The starting design is an antibody Fv set against a mostly helical surface of a UrcA family protein from Pseudoalteromonas. All structures and binding effects described here are computed, not measured.

Target: MKKMIILIASVISIGYYLNAKASQSSFKKETEVKTFSDIYYKIETSSVSIDEIIIGATEFALTMCADRSYQEALGNTVQSCNHHFKMTKDRCASYLIKNSQRFYKDKTKVTLLTERFINCVS

Starting design: VH: QVQLVQSGAEVKKPGASVKVSCKASGYTFTKYAINWMRQAPGQGLEWMGWILPIFDLPTYADKFQGRVTFTLDTSISTAYMELSRLRSDDTAVYYCARGSKPDFPGFAGLDIWGQGTLVTVSS VL: DVVMTQSPLSLPVTLGQPASISCRSSQSSQGNRFLHVPHWYLQKPGQSPQLLIYLVSKRFSGVPDRFSGSGSGTDFTLKISRVEAEDVGVYYCMQTGFIRSTFGQGTKLEIK

This is the structural model for those sequences.
Amino acid sequence: MKKMIILIASVISIGYYLNAKASQSSFKKETEVKTFSDIYYKIETSSVSIDEIIIGATEFALTMCADRSYQEALGNTVQSCNHHFKMTKDRCASYLIKNSQRFYKDKTKVTLLTERFINCVS
Amino acid sequence: QVQLVQSGAEVKKPGASVKVSCKASGYTFTKYAINWMRQAPGQGLEWMGWILPIFDLPTYADKFQGRVTFTLDTSISTAYMELSRLRSDDTAVYYCARGSKPDFPGFAGLDIWGQGTLVTVSS
Amino acid sequence: DVVMTQSPLSLPVTLGQPASISCRSSQSSQGNRFLHVPHWYLQKPGQSPQLLIYLVSKRFSGVPDRFSGSGSGTDFTLKISRVEAEDVGVYYCMQTGFIRSTFGQGTKLEIK
């Protein structure tokens, strides 16, 4: 009983120490943009580049292509959607880059830029 | 049971503001967009905008931009619509409704609707 | 902005007969693989709207098979093969874009 109480107290003390140390290590982490949602998470603490907006918008487009039910309702297939995206993405990305700033902090502007890209590749 | 329950009817004077609540239950509130609509007496449905709870990201129809604000209290799974500088032609039933696709802006069907909140604006 | 135009706005129908409601979009879904997909709602007298058809042609849970949706491009149609008394109300089409949605004006269906 005494040995078990000492062990539990040690574990509790280590837990408090680790929590305190984690609190002292308050470095800002930059969100890596992999998904559409990541754009909006990154804006909360930083700005997003036009390239990051295109990365997230690409993930959105490919997710919509992969929704078989949605594509079939439009008279498409997953494959025909993916093919069309592949054939258009570079032109649409170049057009967006040429007509935009390098960085954005405004969620509304980012949403409109994403819409512009999605309309171009659709 | 999945449902949206709205606050009760309100009577306001021109120039005032109104705040309508929409409480969600039976699903993960933060995963689905809340859309706001209104319907003037004898008129059709009008989309006012939506908010995606996980990002606190409102979108407003152009007609309402500058007069409407969508907010959330995620601790009680409740969305709010506030309409300011009320006019007599803002008299309508106001609805909230859930978008059917999680984590996704601009998704299709509104599968769950609140019961509506009558807002009357009269002098 | 995308405008959805419904026709007719008033639709008196004899019980047991077919009904057809048209919805036209100012912007084509042709060449748009992700957006501007219409949905259909019924608002029965004194009730909130309810989803009938989503993604052009898919019946929502519990919707009778006498309801069907079709269309492409700018032209979409809701059909009722045999109108029943419970079908009375106002029918709305709605398109959804990436960040904005738009309702048609509504079609009031009545039994004559």
């Amino acid at each position: 009983m005494k040995k078990m109480i000492i062990l539990i107290a040690s574990v509790i003390s280590i837990g408090y120490y680790l929590n305190a140390k984690a609190s002292q290590s308050s470095f800002k982490k930059e969100t890596e943009v992999k998904t559409f949602s990541d754009i909006y998470y990154k804006i909360e603490t930083s700005s997003v580049s036009i390239d990051e907006i295109i990365i997230g918008a690409t993930e959105f487009a490919l997710t919509m292509c992969a929704d078989r039910s949605y594509q079939e309702a439009l008279g498409n297939t997953v494959q025909s959607c993916n093919h069309h995206f592949k054939m258009t993405k570079d032109r649409c990305a170049s057009y967006l880059i040429k007509n935009s700033q390098r960085f954005y902090k405004d969620k509304t502007k980012v949403t409109l830029l994403t819409e512009r890209f999605i309309n171009c590749v659709s | 049971q999945v449902q949206l329950v709205q606050s009760g009817a309100e009577v306001k004077k021109p120039g005032a503001s109104v705040k309508v609540s929409c409480k969600a239950s039976g699903y993960t509130f933060t995963k689905y967009a809340i859309n706001w609509m209104r319907q003037a007496p004898g008129q059709g449905l009008e989309w006012m905008g939506w908010i995606l709870p996980i990002f606190d990201l409102p979108t407003y129809a152009d007609k309402f931009q500058g007069r409407v604000t969508f907010t959330l209290d995620t601790s009680i799974s409740t969305a709010y619509m506030e309409l300011s500088r009320l006019r007599s032609d803002d008299t309508a039933v106001y609805y909230c409704a859930r978008g059917s696709k999680p984590d996704f802006p601009g998704f299709a069907g509104l599968d769950i609707w609140g019961q509506g909140t009558l807002v009357t604006v009269s002098s | 902005d995308v405008v959805m135009t419904q026709s007719p706005l008033s639709l008196p129908v004899t019980l047991g007969q077919p009904a057809s409601i048209s919805c036209r979009s100012s912007q084509s879904s042709q060449g748009n693989r992700f957006l501007h997909v219409p949905h259909w709602y019924l608002q029965k007298p004194g009730q909130s709207p309810q989803l009938l058809i989503y993604l052009v042609s898919k019946r929502f849970s519990g919707v009778p098979d006498r309801f069907s949706g079709s269309g492409s491009g700018t032209d979409f149609t809701l059909k009722i093969s045999r109108v029943e008394a419970e079908d009375v109300g106002v029918y709305y089409c709605m398109q959804t874009g990436f960040i904005r949605s738009t309702f048609g004006q509504g079609t009031k269906l009545e039994i004559k």

Numbering is sequential along each chain. Binder residues are marked VH or VL, and the rest belong to the target.

In CDR-L1, VL Phe34 lies among Ala61, Met64, Cys65, Cys81, Val121 and Ser122, while the loop forms backbone hydrogen bonds with Tyr70 and Gln71. CDR-L3 sets VL Phe98 against a largely nonpolar patch, and CDR-H2 meets Tyr40 and Lys107. Salt bridges join VH Lys101 to Asp67 and VL Arg100 to Glu115. This design is the first parent, the best design so far, on which each step is built and against which it is judged.

## Step 1: VL 98

The replacement is VL phenylalanine 98 to methionine, removing a ring that contacts Phe36, Phe60, Thr114, Glu115 and Ile118. Predicted affinity is about the same, and the parent stays. Methionine reaches the same residues, suggesting that a flexible hydrophobic chain can stand in for the ring.

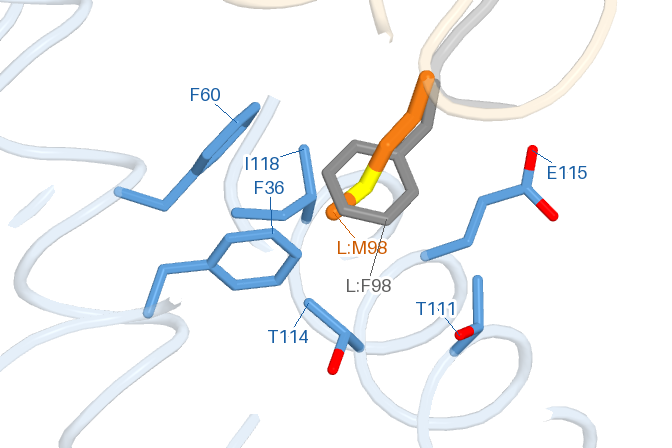
VL phenylalanine 98 (gray) to methionine (orange), with target Phe36, Phe60 and Ile118 in blue. Dashes in these pictures mark polar contacts in a single prediction; only those that persist from model to model count as bonds in the text.

## Step 2: VH 107

In CDR-H3, VH phenylalanine 107 to serine shrinks a side chain that only grazes Tyr70. The variant is predicted to bind about as tightly and is not kept. Serine makes no lasting contact; elsewhere, VL Asn32 gains a backbone hydrogen bond to Asn76 and VL Leu35 loses Ile118. The ring apparently contributes little in this parent.

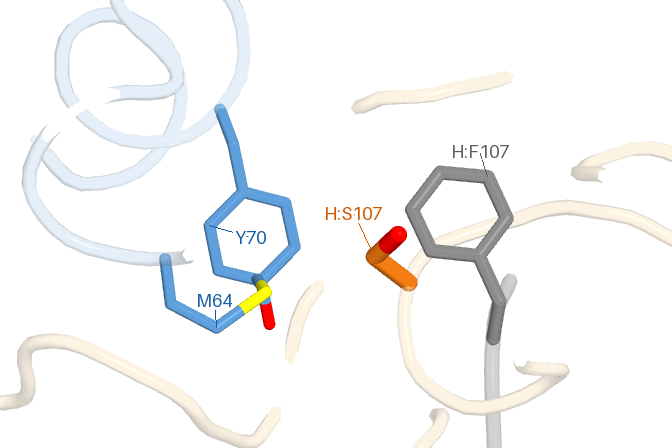
VH phenylalanine 107 to serine, with target Met64 and Tyr70.

## Step 3: VL 55

VL leucine 55 to glutamine puts a polar group where CDR-L2 rests on Tyr70. Predicted binding hardly moves, so leucine stays. Glutamine also lies against Tyr70, probably through its methylene groups.

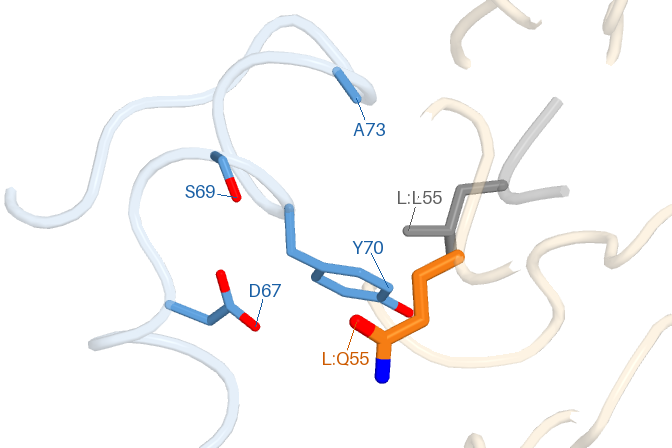
VL leucine 55 to glutamine, with target Ser69 and Tyr70.

## Step 4: VH 55

VH phenylalanine 55 to tyrosine alters a CDR-H2 residue that touches Ser37, Tyr40 and Tyr41 and has a backbone hydrogen bond to Lys107. The complex is predicted to be about as stable, and the parent stands. Every contact persists, and the hydroxyl appears to find no partner.

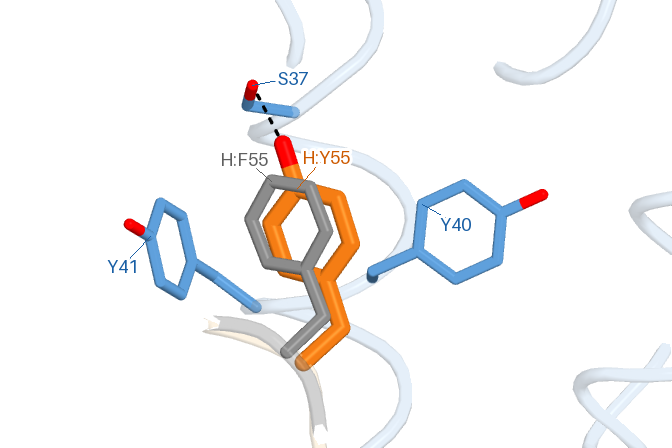
VH phenylalanine 55 to tyrosine, with target Ser37, Tyr40 and Tyr41.

## Step 5: VL 33

Next is VL arginine 33 to histidine, in CDR-L1. The arginine leans on His84 and makes a backbone hydrogen bond to Gln71. Predicted affinity stays level, and the replacement is dropped. Histidine keeps those contacts and adds Asn76 and Cys81, while VL Asn32 gains a backbone bond to Asn76. VH Phe55 loses Tyr41, which may offset the gains.

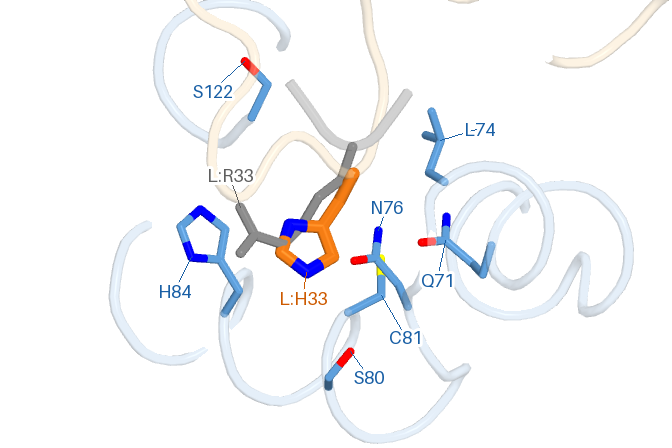
VL arginine 33 to histidine, with target Asn76, Cys81 and His84.

## Step 6: VL 32 and 33

VL asparagine 32 to lysine comes with VL arginine 33 to phenylalanine. The asparagine only brushes Leu74 and Ser122; the arginine meets Gln71 and His84. The pair is predicted to strengthen binding and gives the new parent.

VL Phe33 keeps the Gln71 bond and lies against Asn76, Ser80, Cys81 and His84. VL Lys32 touches Ser122 and forms a backbone bond to Asn76. VL Phe34 gains a backbone bond to Ser122 and VL Leu55 reaches Ser69, though VL Leu35 loses Ile118. A phenyl ring may suit this patch better than the more polar arginine or histidine, but neither replacement is tested alone.

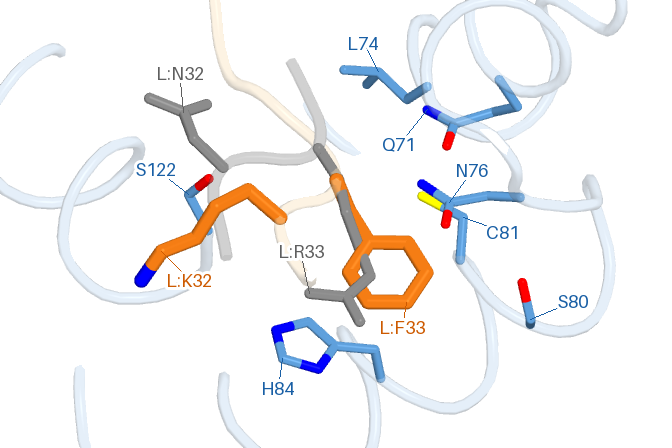
VL asparagine 32 to lysine and arginine 33 to phenylalanine, with target Asn76, Ser80, Cys81, His84 and Ser122.

## Step 7: VH 56

VH aspartate 56 to tyrosine changes a CDR-H2 residue in marginal contact with Lys107. Predicted affinity rises, and tyrosine is carried forward. It too only skims Lys107, so the contacts do not explain the gain.

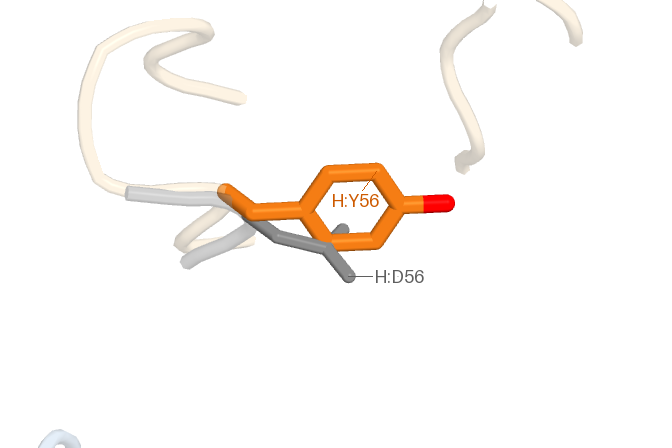
VH aspartate 56 to tyrosine, with no target residue near enough to draw.

## Step 8: VH 109 and VL 35

This step combines VH glycine 109 to proline, in CDR-H3, with VL leucine 35 to glycine, in CDR-L1. VH Gly109 has no persistent target contact, and VL Leu35 makes only a backbone hydrogen bond to Tyr70. Together the replacements are predicted to stabilize the complex, and both enter the parent.

The Tyr70 bond survives, the proline stays clear of the target, and VL Phe33 gains a backbone bond to Ser122. Proline may stiffen one loop while glycine lets the other settle, though their shares cannot be separated.

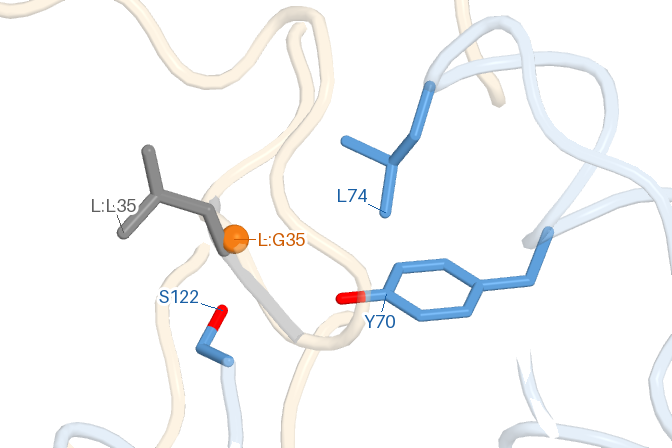
VL leucine 35 to glycine, with target Tyr70, Leu74 and Ser122.

## Step 9: VH 107 and VL 32

VH phenylalanine 107 to leucine is paired with VL lysine 32 to asparagine. In this parent the ring contacts Phe60, Met64 and Tyr70, and the lysine has its backbone bond to Asn76. The variant is predicted to bind far more weakly and is set aside.

Leucine misses Phe60, while asparagine keeps the Asn76 bond and adds one to Ser122. VL Phe33 and VL Phe34 lose their backbone bonds to Ser122, and VH Phe104 loses Thr111. Bonds regained from VH Lys101 to Asp67 and VL Phe34 to Tyr70 do not compensate. The ring may matter more now than in step 2, or the asparagine may disturb CDR-L1, or both.

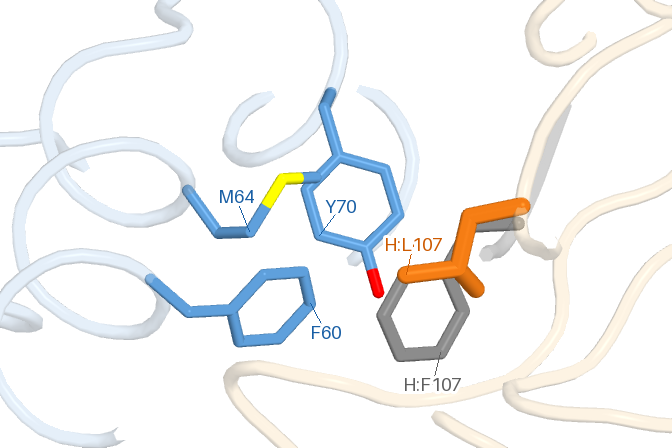
VH phenylalanine 107 to leucine, with target Phe60, Met64 and Tyr70.

## Step 10: VL 55

VL leucine 55 to phenylalanine enlarges the side chain beside Ser69 and Tyr70. Predicted affinity is essentially unchanged, and leucine remains. The ring has the same neighbours, and VL Lys58 gains a salt bridge to Glu72. With glutamine also tolerated, the position seems undemanding.

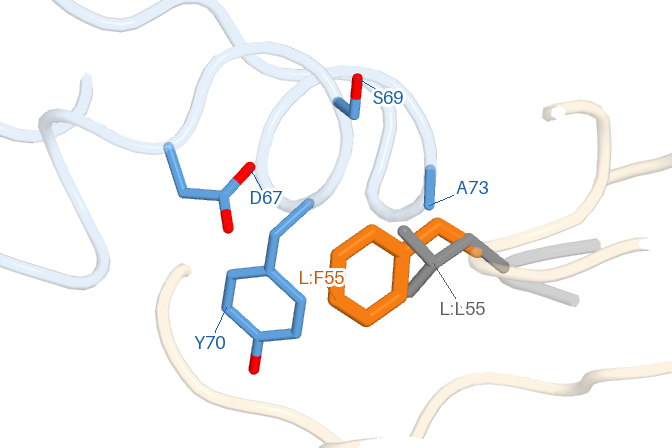
VL leucine 55 to phenylalanine, with target Ser69 and Tyr70.

## Step 11: VL 30 and 98

VL glutamine 30 to methionine accompanies VL phenylalanine 98 to lysine. The glutamine, in CDR-L1, has no regular target partner; the ring touches Phe36, Phe60, Thr114 and Glu115. Predicted affinity falls sharply, and the parent is retained.

Methionine finds no partner either. Lysine lies by Glu115 and hydrogen-bonds to Asn119, leaving Phe36, Phe60 and Thr114. CDR-H3 contacts shift too, with VH Phe104 trading Phe36 and Thr111 for Met64. Since methionine is tolerated at VL 98, charge in a nonpolar patch is the likely cause, although the lysine is not tested alone.

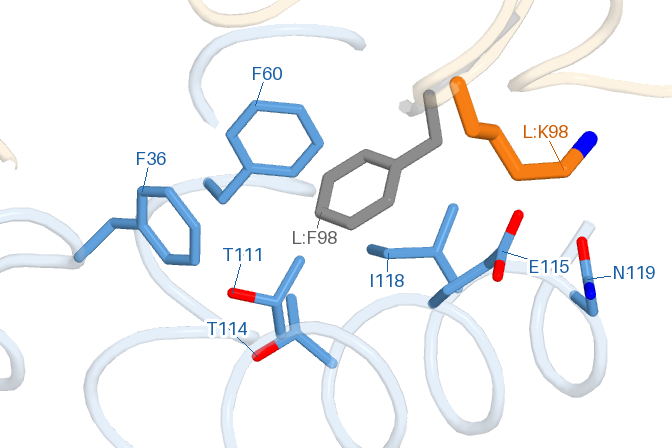
VL phenylalanine 98 to lysine, with target Phe36, Phe60, Glu115 and Asn119.

## Step 12: VL 36

VL histidine 36 to threonine changes a CDR-L1 residue that just reaches Leu74. Predicted binding is much the same, so histidine stays. Threonine is equally peripheral, which probably explains the indifference.

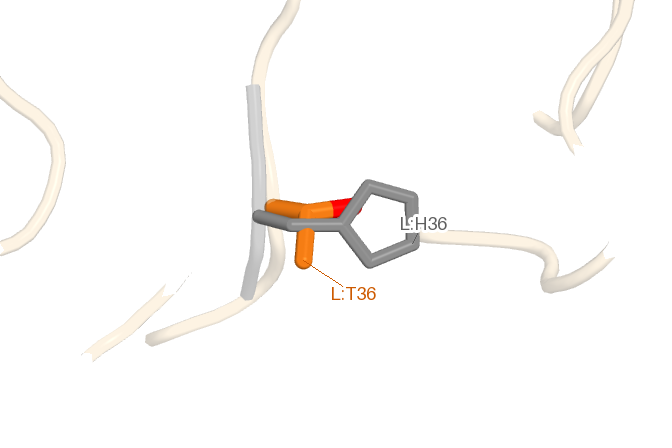
VL histidine 36 to threonine, with no target residue near enough to draw.

## Step 13: VH 55

VH phenylalanine 55 to leucine removes the ring lying against Ser37, Tyr40 and Tyr41. The predicted stability of the complex holds steady, and the parent is kept. Leucine preserves these contacts and the Lys107 backbone bond, while VL Phe98 regains Ile118. Hydrophobic bulk seems sufficient here.

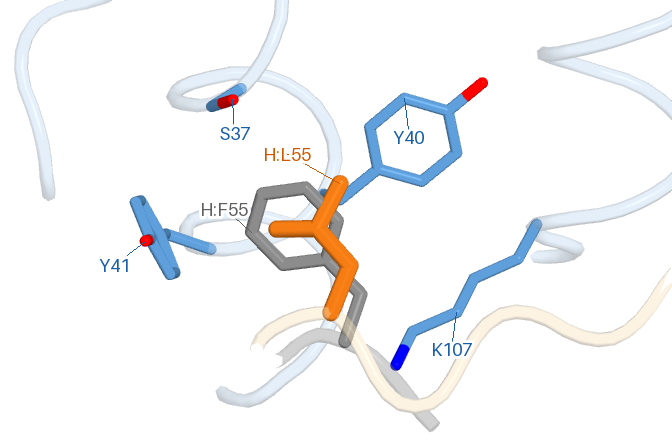
VH phenylalanine 55 to leucine, with target Ser37, Tyr40, Tyr41 and Lys107.

## Step 14: VH 103 and VL 35

VH aspartate 103 to leucine, in CDR-H3, joins VL glycine 35 to leucine. The aspartate grazes Ser37, and the glycine has its backbone bond to Tyr70. The pair is predicted to weaken binding and is not kept.

Both local contacts persist, but VH Phe104 loses Phe60 and Thr111, while VL Ile99 gains Thr111 and VH Lys101 pairs with Asp67. Poorer seating of CDR-H3 may be responsible, and either replacement could cause it.

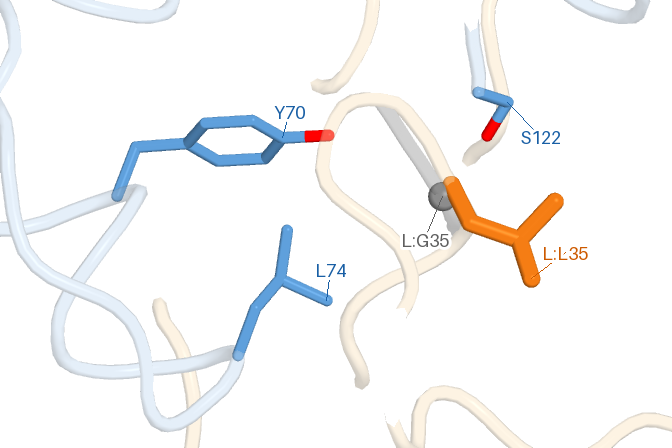
VL glycine 35 to leucine, with target Tyr70, Leu74 and Ser122.

## The resulting design

The best design is the step 8 variant, predicted to bind far more tightly than the start. It carries VH Tyr56, VH Pro109, VL Lys32, VL Phe33 and VL Gly35.

Final design: VH: QVQLVQSGAEVKKPGASVKVSCKASGYTFTKYAINWMRQAPGQGLEWMGWILPIFYLPTYADKFQGRVTFTLDTSISTAYMELSRLRSDDTAVYYCARGSKPDFPGFAPLDIWGQGTLVTVSS VL: DVVMTQSPLSLPVTLGQPASISCRSSQSSQGKFFGHVPHWYLQKPGQSPQLLIYLVSKRFSGVPDRFSGSGSGTDFTLKISRVEAEDVGVYYCMQTGFIRSTFGQGTKLEIK

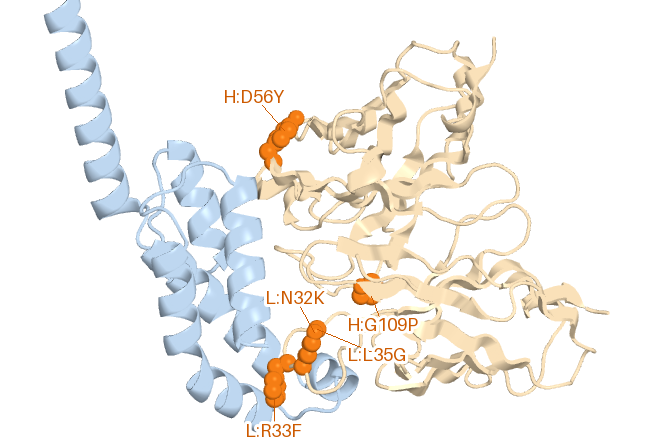
The final complex, target pale blue and binder pale orange, with side chains that differ from the start as orange spheres.

The predictions favor large hydrophobic side chains at the core of the interface: VL Phe33 by Cys81 and His84, VL Phe34 by Met64 and Val121, and VL Phe98, VH Phe104 and VH Phe107 around Phe60. VL Phe34 and VH Phe104 are never varied, so their case rests on contacts alone. CDR-L1 also supplies backbone hydrogen bonds to Tyr70, Gln71, Asn76 and Ser122. VL Lys32 with VL Phe33, and VL Gly35 with VH Pro109, are favored as pairs; VH Tyr56 is favored without an evident structural reason.

There is latitude at VH 55 (phenylalanine, tyrosine or leucine), VL 55 (leucine, glutamine or phenylalanine) and VL 98 (phenylalanine or methionine). The changes to avoid, each seen only within a pair, are a positive charge at VL 98, a smaller side chain at VH 107 once it engages Phe60, leucine at VH 103, and a return to asparagine at VL 32 or leucine at VL 35.